# A nanobody against an AbiEi antitoxin

The target is Transcriptional regulator, AbiEi antitoxin, Type IV TA system, from Bacteroidota.

Target sequence: MILPFQSQPISHQVLMSLLKDYKRPNDKINELVKDDKLIPLKRGVYIWNSAQQPENFTIANALYGPSYISVESALSFHSIIPEQVFGITSMTTKQSKVFDNRICRFEYKHLTTPYFSFGIKQEKLREDQFALVACSEKALFDKIITTSGILFRSEQAASEFLLENMRMDEEQLKSFDIEMMQSWIIDAPKKESLSFTIKAIEKL

Starting nanobody, numbered sequentially along the chain: QVQLQESGGGLVQPGGSLRLSCAASGDILSFSQIGWYRQSPGKQRELVATINFLGLTFHVYSVKGRFTISRENAKNAWYLQMNSLKPEDTGVYYCHAEDSDDEDSWGQGTQVTVSS

The two are predicted to dock like this:
């Protein structure tokens, strides 16, 4: 039997309605979990254990929101950094939270509006699979903002972070939209560090 | 607490059309899933259609091809366009929203009656 929502997360409320013909739909849900046919991601949110399993970025958007994929997860997605990243980090306006389930570790870091809302794109991952992902410039800023202990007091410190610590692709950094990044700083934390970051990029 | 308000219900003849609207008091982009449920006389409340914040829709078999869910993020609203209505579509229609914190919000319901 193939129920709908094979390629997206499914809530408890929707699942109850899909199973309404069972005498005890909650017991059926528990049975499906016990039989490894349904994977709980958190209380009240599931995915089918199937070959059509949703993309992890799509799961992250649905698991806790409003949110978008950012920092190393987005930087890797855009090929700005050389590392593959298996845990997924998102920004949210809600309190910071971590979900560590069978699929992967999903981390959410708090940002406030209006800064939260900048630089978010809807990305197509595959047929009928989409996610909200930070653009490269926003992913970099989010990394600086949300990482404890990152504070730049010079262009040299920012340059070292970009090229030595993070090993970012220099050619792609040169293509960053400086004017757009400048426009975000007034609403962002760590304004001095972000300004030095822009200056370091301009000198590439 | 987000408040939801339905409108657009009424009495229609078989084969007719109605468009239901749900207005939310807050930003609907924060909802992981929004949708419509209905309760027919003598039955339990059942799912009709959902649309998530990325625009992916689902319609139950009994309404597929006749009903279309849509959303309008700028107006904090979503809709159910109901075409080719049948007497078995009669019931109270509720809009529903689900926050990613597992909190449900329901409207008060709007009556749809399909009869000649």

All structures and binding outcomes here are computed predictions, with no measurements behind them.

## The three binding loops

Round 1. What does L54Y/D101N do to the starting design, our first parent (the best design so far)?

Result: It is predicted to weaken binding. In the parent, CDR2's L54 rests against the target's Q122, F130, A131 and L132, and CDR3's D101 forms a salt bridge with target K94. The swaps add bulk and remove a charge, but the variant has no reliable placement to show which matters.

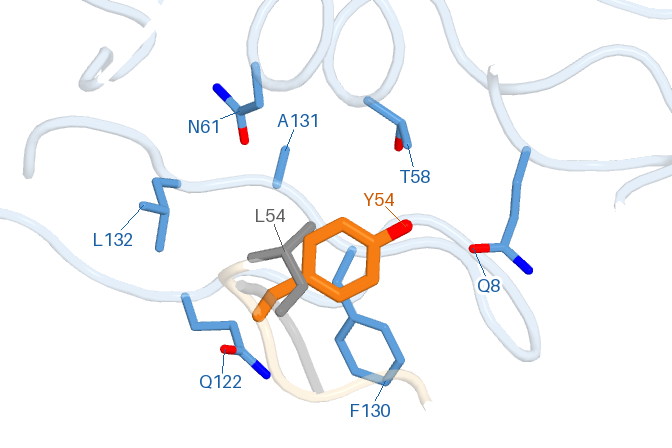
L54Y near target Q122, F130 and L132, with the old side chain gray, the new one orange and target residues blue, as in all close-ups. Here and below, any dashes link polar atoms that lie close in one sampled model; the text goes by what most predictions agree on, which may be fewer bonds.

Round 2. How does L29V/Q33V in CDR1 fare?

Result: The predicted effect is strongly negative. L29 only grazes the target's P66, and Q33 its F5, S11 and V14. Such light contacts do not explain why the variant cannot be placed with confidence.

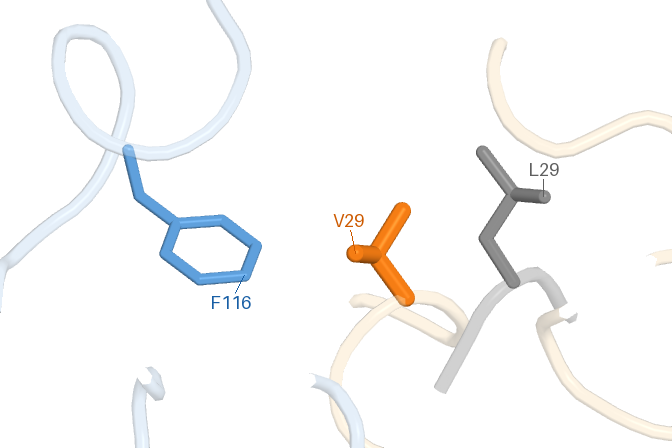
L29V with target F116.

Round 3. What follows from D101Y/D102A in CDR3?

Result: Predicted binding is much weaker, with no dependable pose. Tyrosine cannot reproduce D101's salt bridge to target K94, while D102 only brushes target residues K42 to V45. Losing two negative charges beside a basic patch may be the cost.

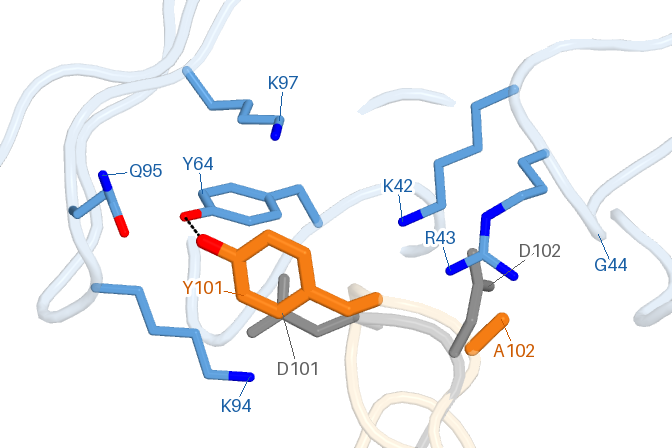
D101Y/D102A near target K42, R43, K94 and K97.

Round 4. What about L54N/L56Y/E98L?

Result: This is predicted to strengthen binding, and it becomes the parent. N54 gives up leucine's packing around target F130 and only skims the surface. Where L56 hardly reached the target, Y56 lies against its F5 and Q8 and hydrogen-bonds to the F5 backbone. L98 trades glutamate's hydrogen bond to target S11 for packing on Q13, and binder Q33 takes over S11. The new packing may outweigh the lost polar contacts, including binder D99's salt bridge, though no swap is isolated.

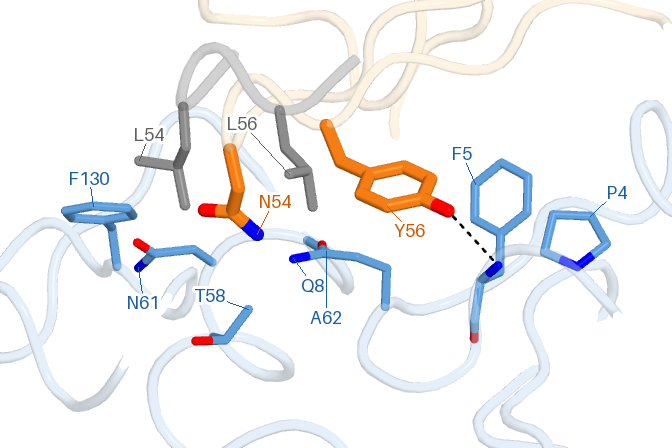
L54N/L56Y near target F5, Q8, T58 and F130.

## CDR2 and its neighbours

Round 5. How does L29V/N54G/Y56M compare with the new parent?

Result: It is predicted to be very damaging, and the pose is uncertain. Flexible methionine lacks the ring and hydroxyl that Y56 presents to target F5, and glycine may loosen the loop. L29V also featured in round 2, so it could contribute.

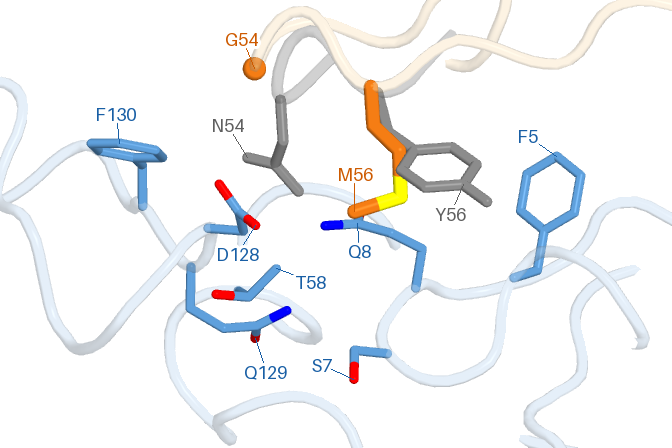
N54G/Y56M near target F5, Q8 and T58, with the variant laid onto the parent's pose.

Round 6. What happens with S30R/F53I/F58R?

Result: Binding is predicted to weaken sharply, with no trustworthy pose. In the parent, S30 grazes target G65 and P66, F53 meets N61 and L132, and F58 covers P4, F5, V14 and L18. That last patch is nonpolar and probably a poor home for arginine's charge.

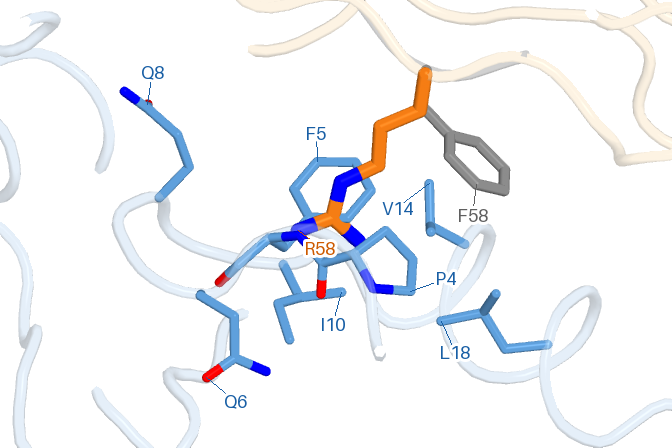
F58R near target P4, F5, V14 and L18, with the variant laid onto the parent's pose.

Round 7. What is the effect of F53L/Y56F?

Result: The pair is predicted to be highly advantageous and is carried forward. L53 settles against target A62, Y64 and G65, away from the old ring's partners, N61 and L132. F56 keeps the packing on target F5 and Q8 without tyrosine's hydrogen bond. Binder N54 now hydrogen-bonds to the target's T58 backbone, and binder S30's backbone to its K94. The smaller leucine may let the loop seat better.

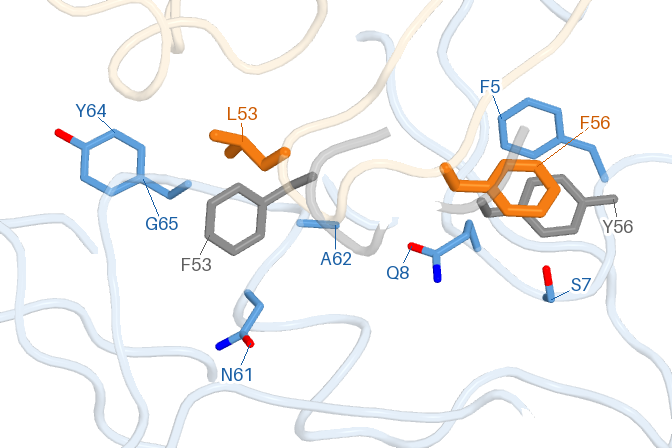
F53L/Y56F near target F5, Q8, A62 and Y64.

Round 8. Where does L53F/D101N lead?

Result: The predicted effect is heavily negative. The pose shifts, with F53 meeting target N61, G65 and P66 instead of A62 and Y64, and binder N52 and N54 losing their hydrogen bonds to target Q8. N101 keeps neither of aspartate's current links, a backbone hydrogen bond to target R43 and a salt bridge to K97. Either swap could be responsible.

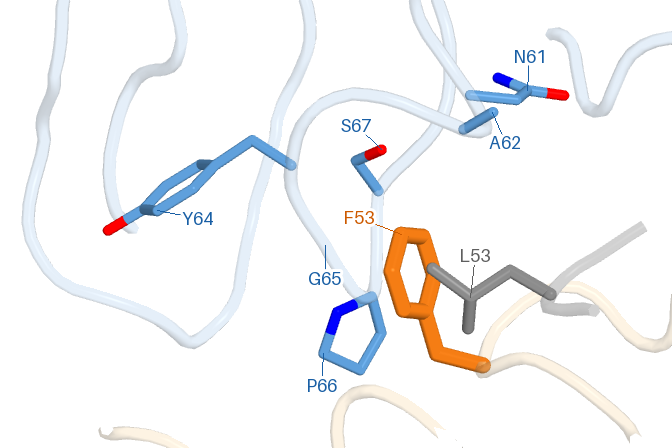
L53F near target N61, A62, Y64 and P66.

Round 9. How does L29I/F56R/L98Y turn out?

Result: Modelled binding falls steeply, and no pose is convincing. L29 has little contact to lose, but arginine replaces the ring lying on target F5 and Q8, and tyrosine may crowd target Q13, where L98 sits. Both are plausible causes.

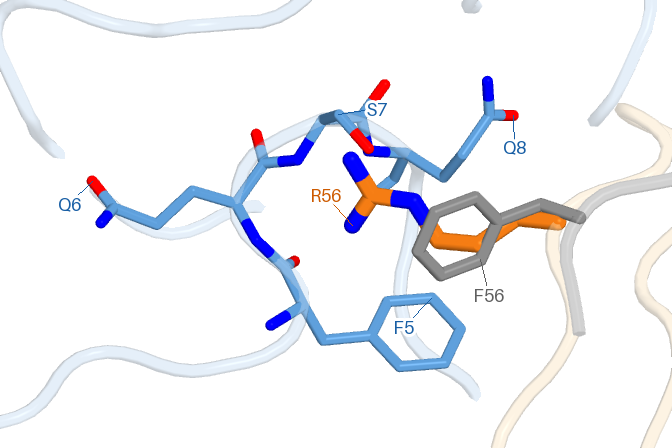
F56R near target F5 and Q8, with the variant laid onto the parent's pose.

## CDR3 and the flanking loops

Round 10. What does F58A/S100N/D101E do?

Result: It is predicted to weaken binding greatly, leaving the placement unresolved. Alanine is too short to cover target F5, V14 and L18 as F58 does. Asparagine needs more room than S100 beside target Y64 and K94, and glutamate keeps D101's charge but alters its reach. Their separate effects are unknown.

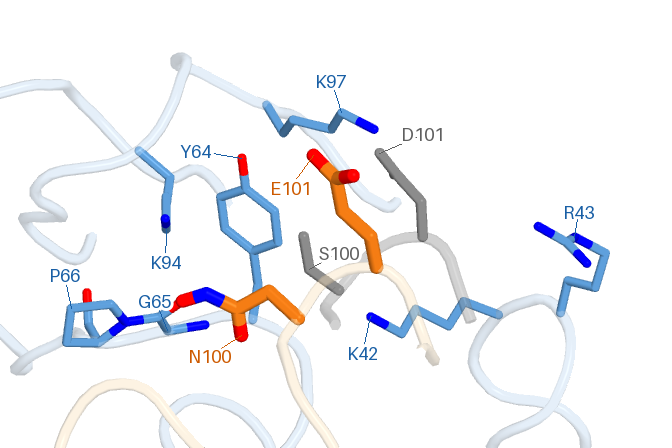
S100N/D101E near target R43, Y64, K94 and K97.

Round 11. What comes of S32Y/D102I?

Result: The predicted effect is positive, making this the parent. S32 had no lasting contact, whereas Y32 reaches target V45 and L63. D102 only grazed target R43, whereas I102 packs against K42, G44 and V45 and bonds to Q13 through its backbone. Binder D104 also gains a hydrogen bond to target Q13. Covering the nonpolar surface around V45 probably helps, despite the positive charges nearby.

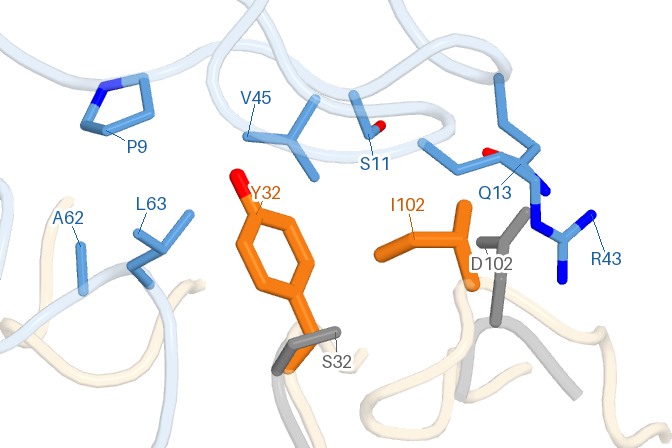
S32Y/D102I near target Q13, R43, V45 and L63.

Round 12. How does N54L/L98T/S100I perform?

Result: These swaps are predicted to be severely damaging. L54 returns to the target's F130 patch, giving up asparagine's hydrogen bonds to Q8 and the T58 backbone. T98 moves from target Q13 to S11, and I100 adds packing on target L63 and G65. The pose shifts and binder L29, S30 and Y32 all lose contacts, so the extra nonpolar packing seems to come at CDR1's expense.

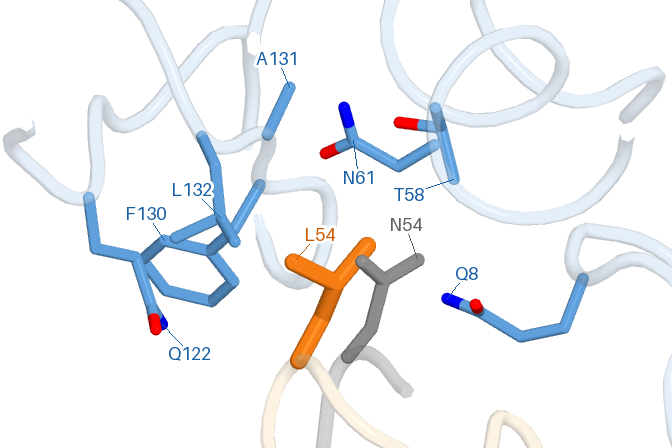
N54L near target Q8, T58, F130 and L132.

Round 13. What changes with D27R/F56Y?

Result: Predicted binding drops substantially. Neither residue at binder position 27 holds a contact, and Y56 packs against target F5 and Q8 just as F56 does. Yet the pose shifts and CDR1 loses contacts with target P66, K94 and V45. The local contacts do not reveal whether the charge reversal or the hydroxyl is responsible.

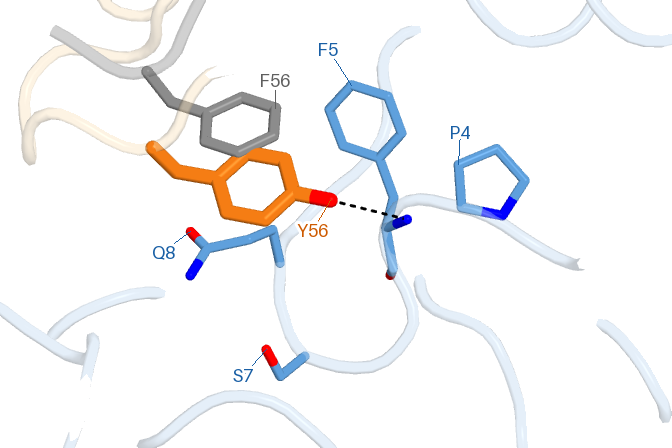
F56Y near target P4, F5, S7 and Q8.

Round 14. What does I102Y/D104S bring?

Result: The predicted effect is decidedly negative. Y102 retains only target G44, losing K42, V45 and the backbone bond to Q13. S104 is shorter than aspartate and also loses its hydrogen bond to target Q13. A flat ring may fit this spot less well than branched isoleucine.

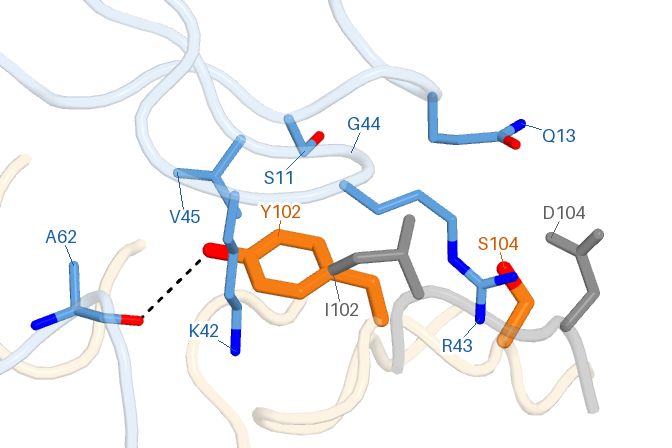
I102Y/D104S near target Q13, K42, G44 and V45.

## CDR2 with CDR3

Round 15. What happens under L53F/F56L?

Result: Exchanging these side chains is predicted to weaken binding considerably. F53 leaves target A62, Y64 and G65 and merely brushes F130, while L56 loses target F5 and hardly reaches Q8. The binder's composition is unchanged, which suggests that shape at each site matters beyond overall hydrophobicity.

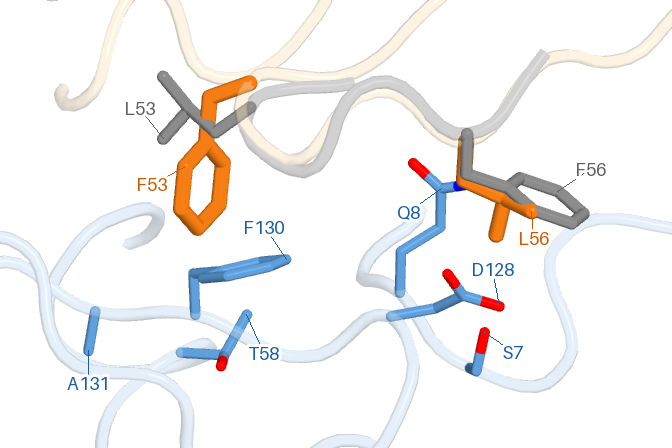
L53F/F56L near target Q8, T58 and F130, with the parent laid onto the new pose.

Round 16. How does T50I/D101A fare?

Result: It is predicted to be highly damaging. I50 packs against target F5 and V14, which threonine only grazed, and A101 meets target K94, although D101 has no stable contact in this parent. Despite these gains, the pose shifts and CDR1 loses its hold on target P66, K94 and V45. Added contacts at one site may displace others.

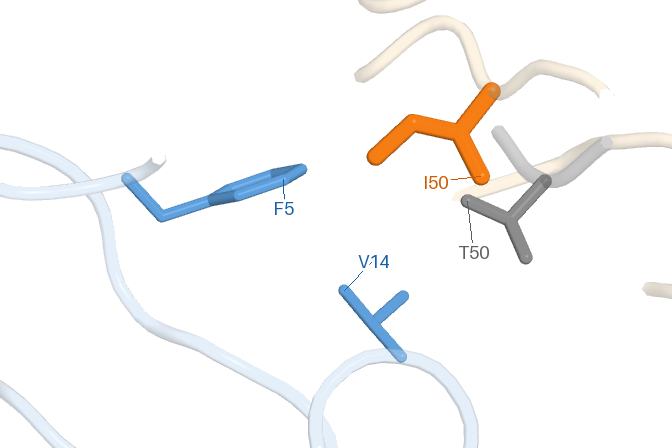
T50I with target F5 and V14.

Round 17. What is the outcome of F56Y/I102V?

Result: Binding is expected to be much weaker. Y56 keeps its packing and adds a hydrogen bond to the target's F5 backbone. V102, one carbon smaller than isoleucine, loses target K42, G44, V45 and Q13 and just grazes R43. That loss is the more visible explanation, though F56Y also accompanied the decline in round 13.

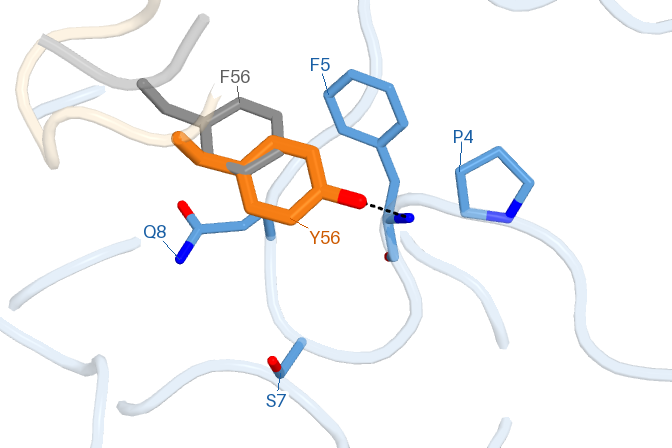
F56Y with target P4, F5, S7 and Q8.

Round 18. What follows from F58I/I102S?

Result: The predicted effect is strongly negative. I58 keeps target F5 and reaches Q8 but lets go of P4 and V14. S102 touches target R43 and hydrogen-bonds to its backbone, abandoning isoleucine's partners. One new polar bond apparently cannot repay reduced packing at two sites.

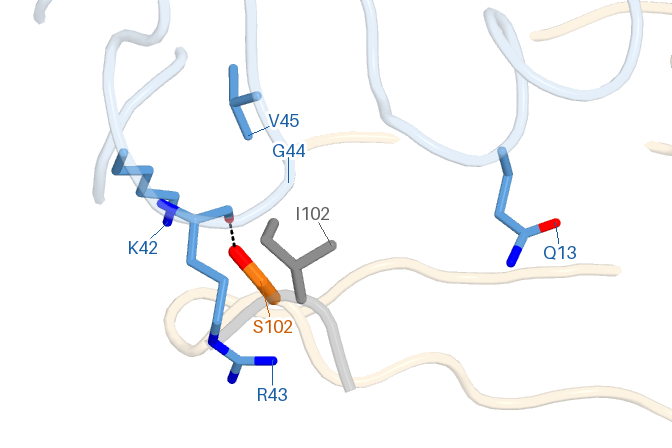
I102S near target Q13, K42, R43 and V45.

## What the target wants

The best design comes from round 11 and carries S32Y/F53L/L54N/L56F/E98L/D102I. It has a confidently modelled interface and is predicted to bind far more strongly than the start.

Final sequence: QVQLQESGGGLVQPGGSLRLSCAASGDILSFYQIGWYRQSPGKQRELVATINLNGFTFHVYSVKGRFTISRENAKNAWYLQMNSLKPEDTGVYYCHALDSDIEDSWGQGTQVTVSS

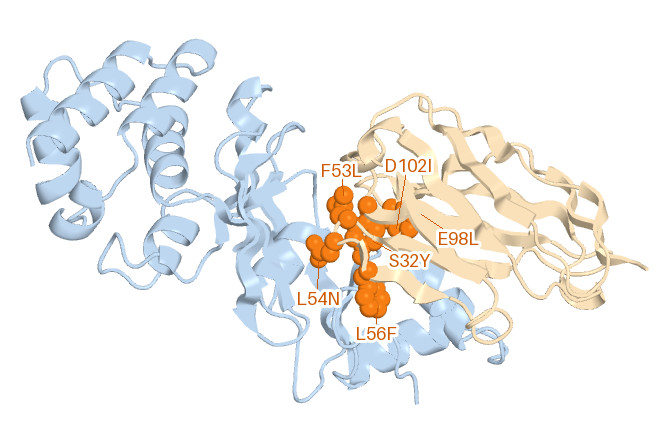
The final complex, with the target pale blue, the binder pale orange and side chains that differ from the start as orange spheres.

The predictions favor nonpolar side chains of particular shapes, although every swap was tested alongside others. In CDR2, they favor phenylalanines at 56 and 58 to cover the target's F5 region, and leucine at 53 against its A62, Y64 and G65. Asparagines at binder positions 52 and 54 supply hydrogen bonds to target Q8.

Around target V45, the preferred pair is binder Y32 and I102. Target Q13 takes packing from binder L98 and hydrogen bonds from D104 and the I102 backbone. Binder S30 and S100 make backbone bonds to target K94 and K42, respectively, and D101 is worth keeping, since every variant replacing it fares worse.

The predictions argue against arginine or nonaromatic side chains at 56 and 58, a ring at 53, and trading I102 for something smaller or aromatic. They also discourage extra packing that shifts the pose and costs CDR1 its contacts.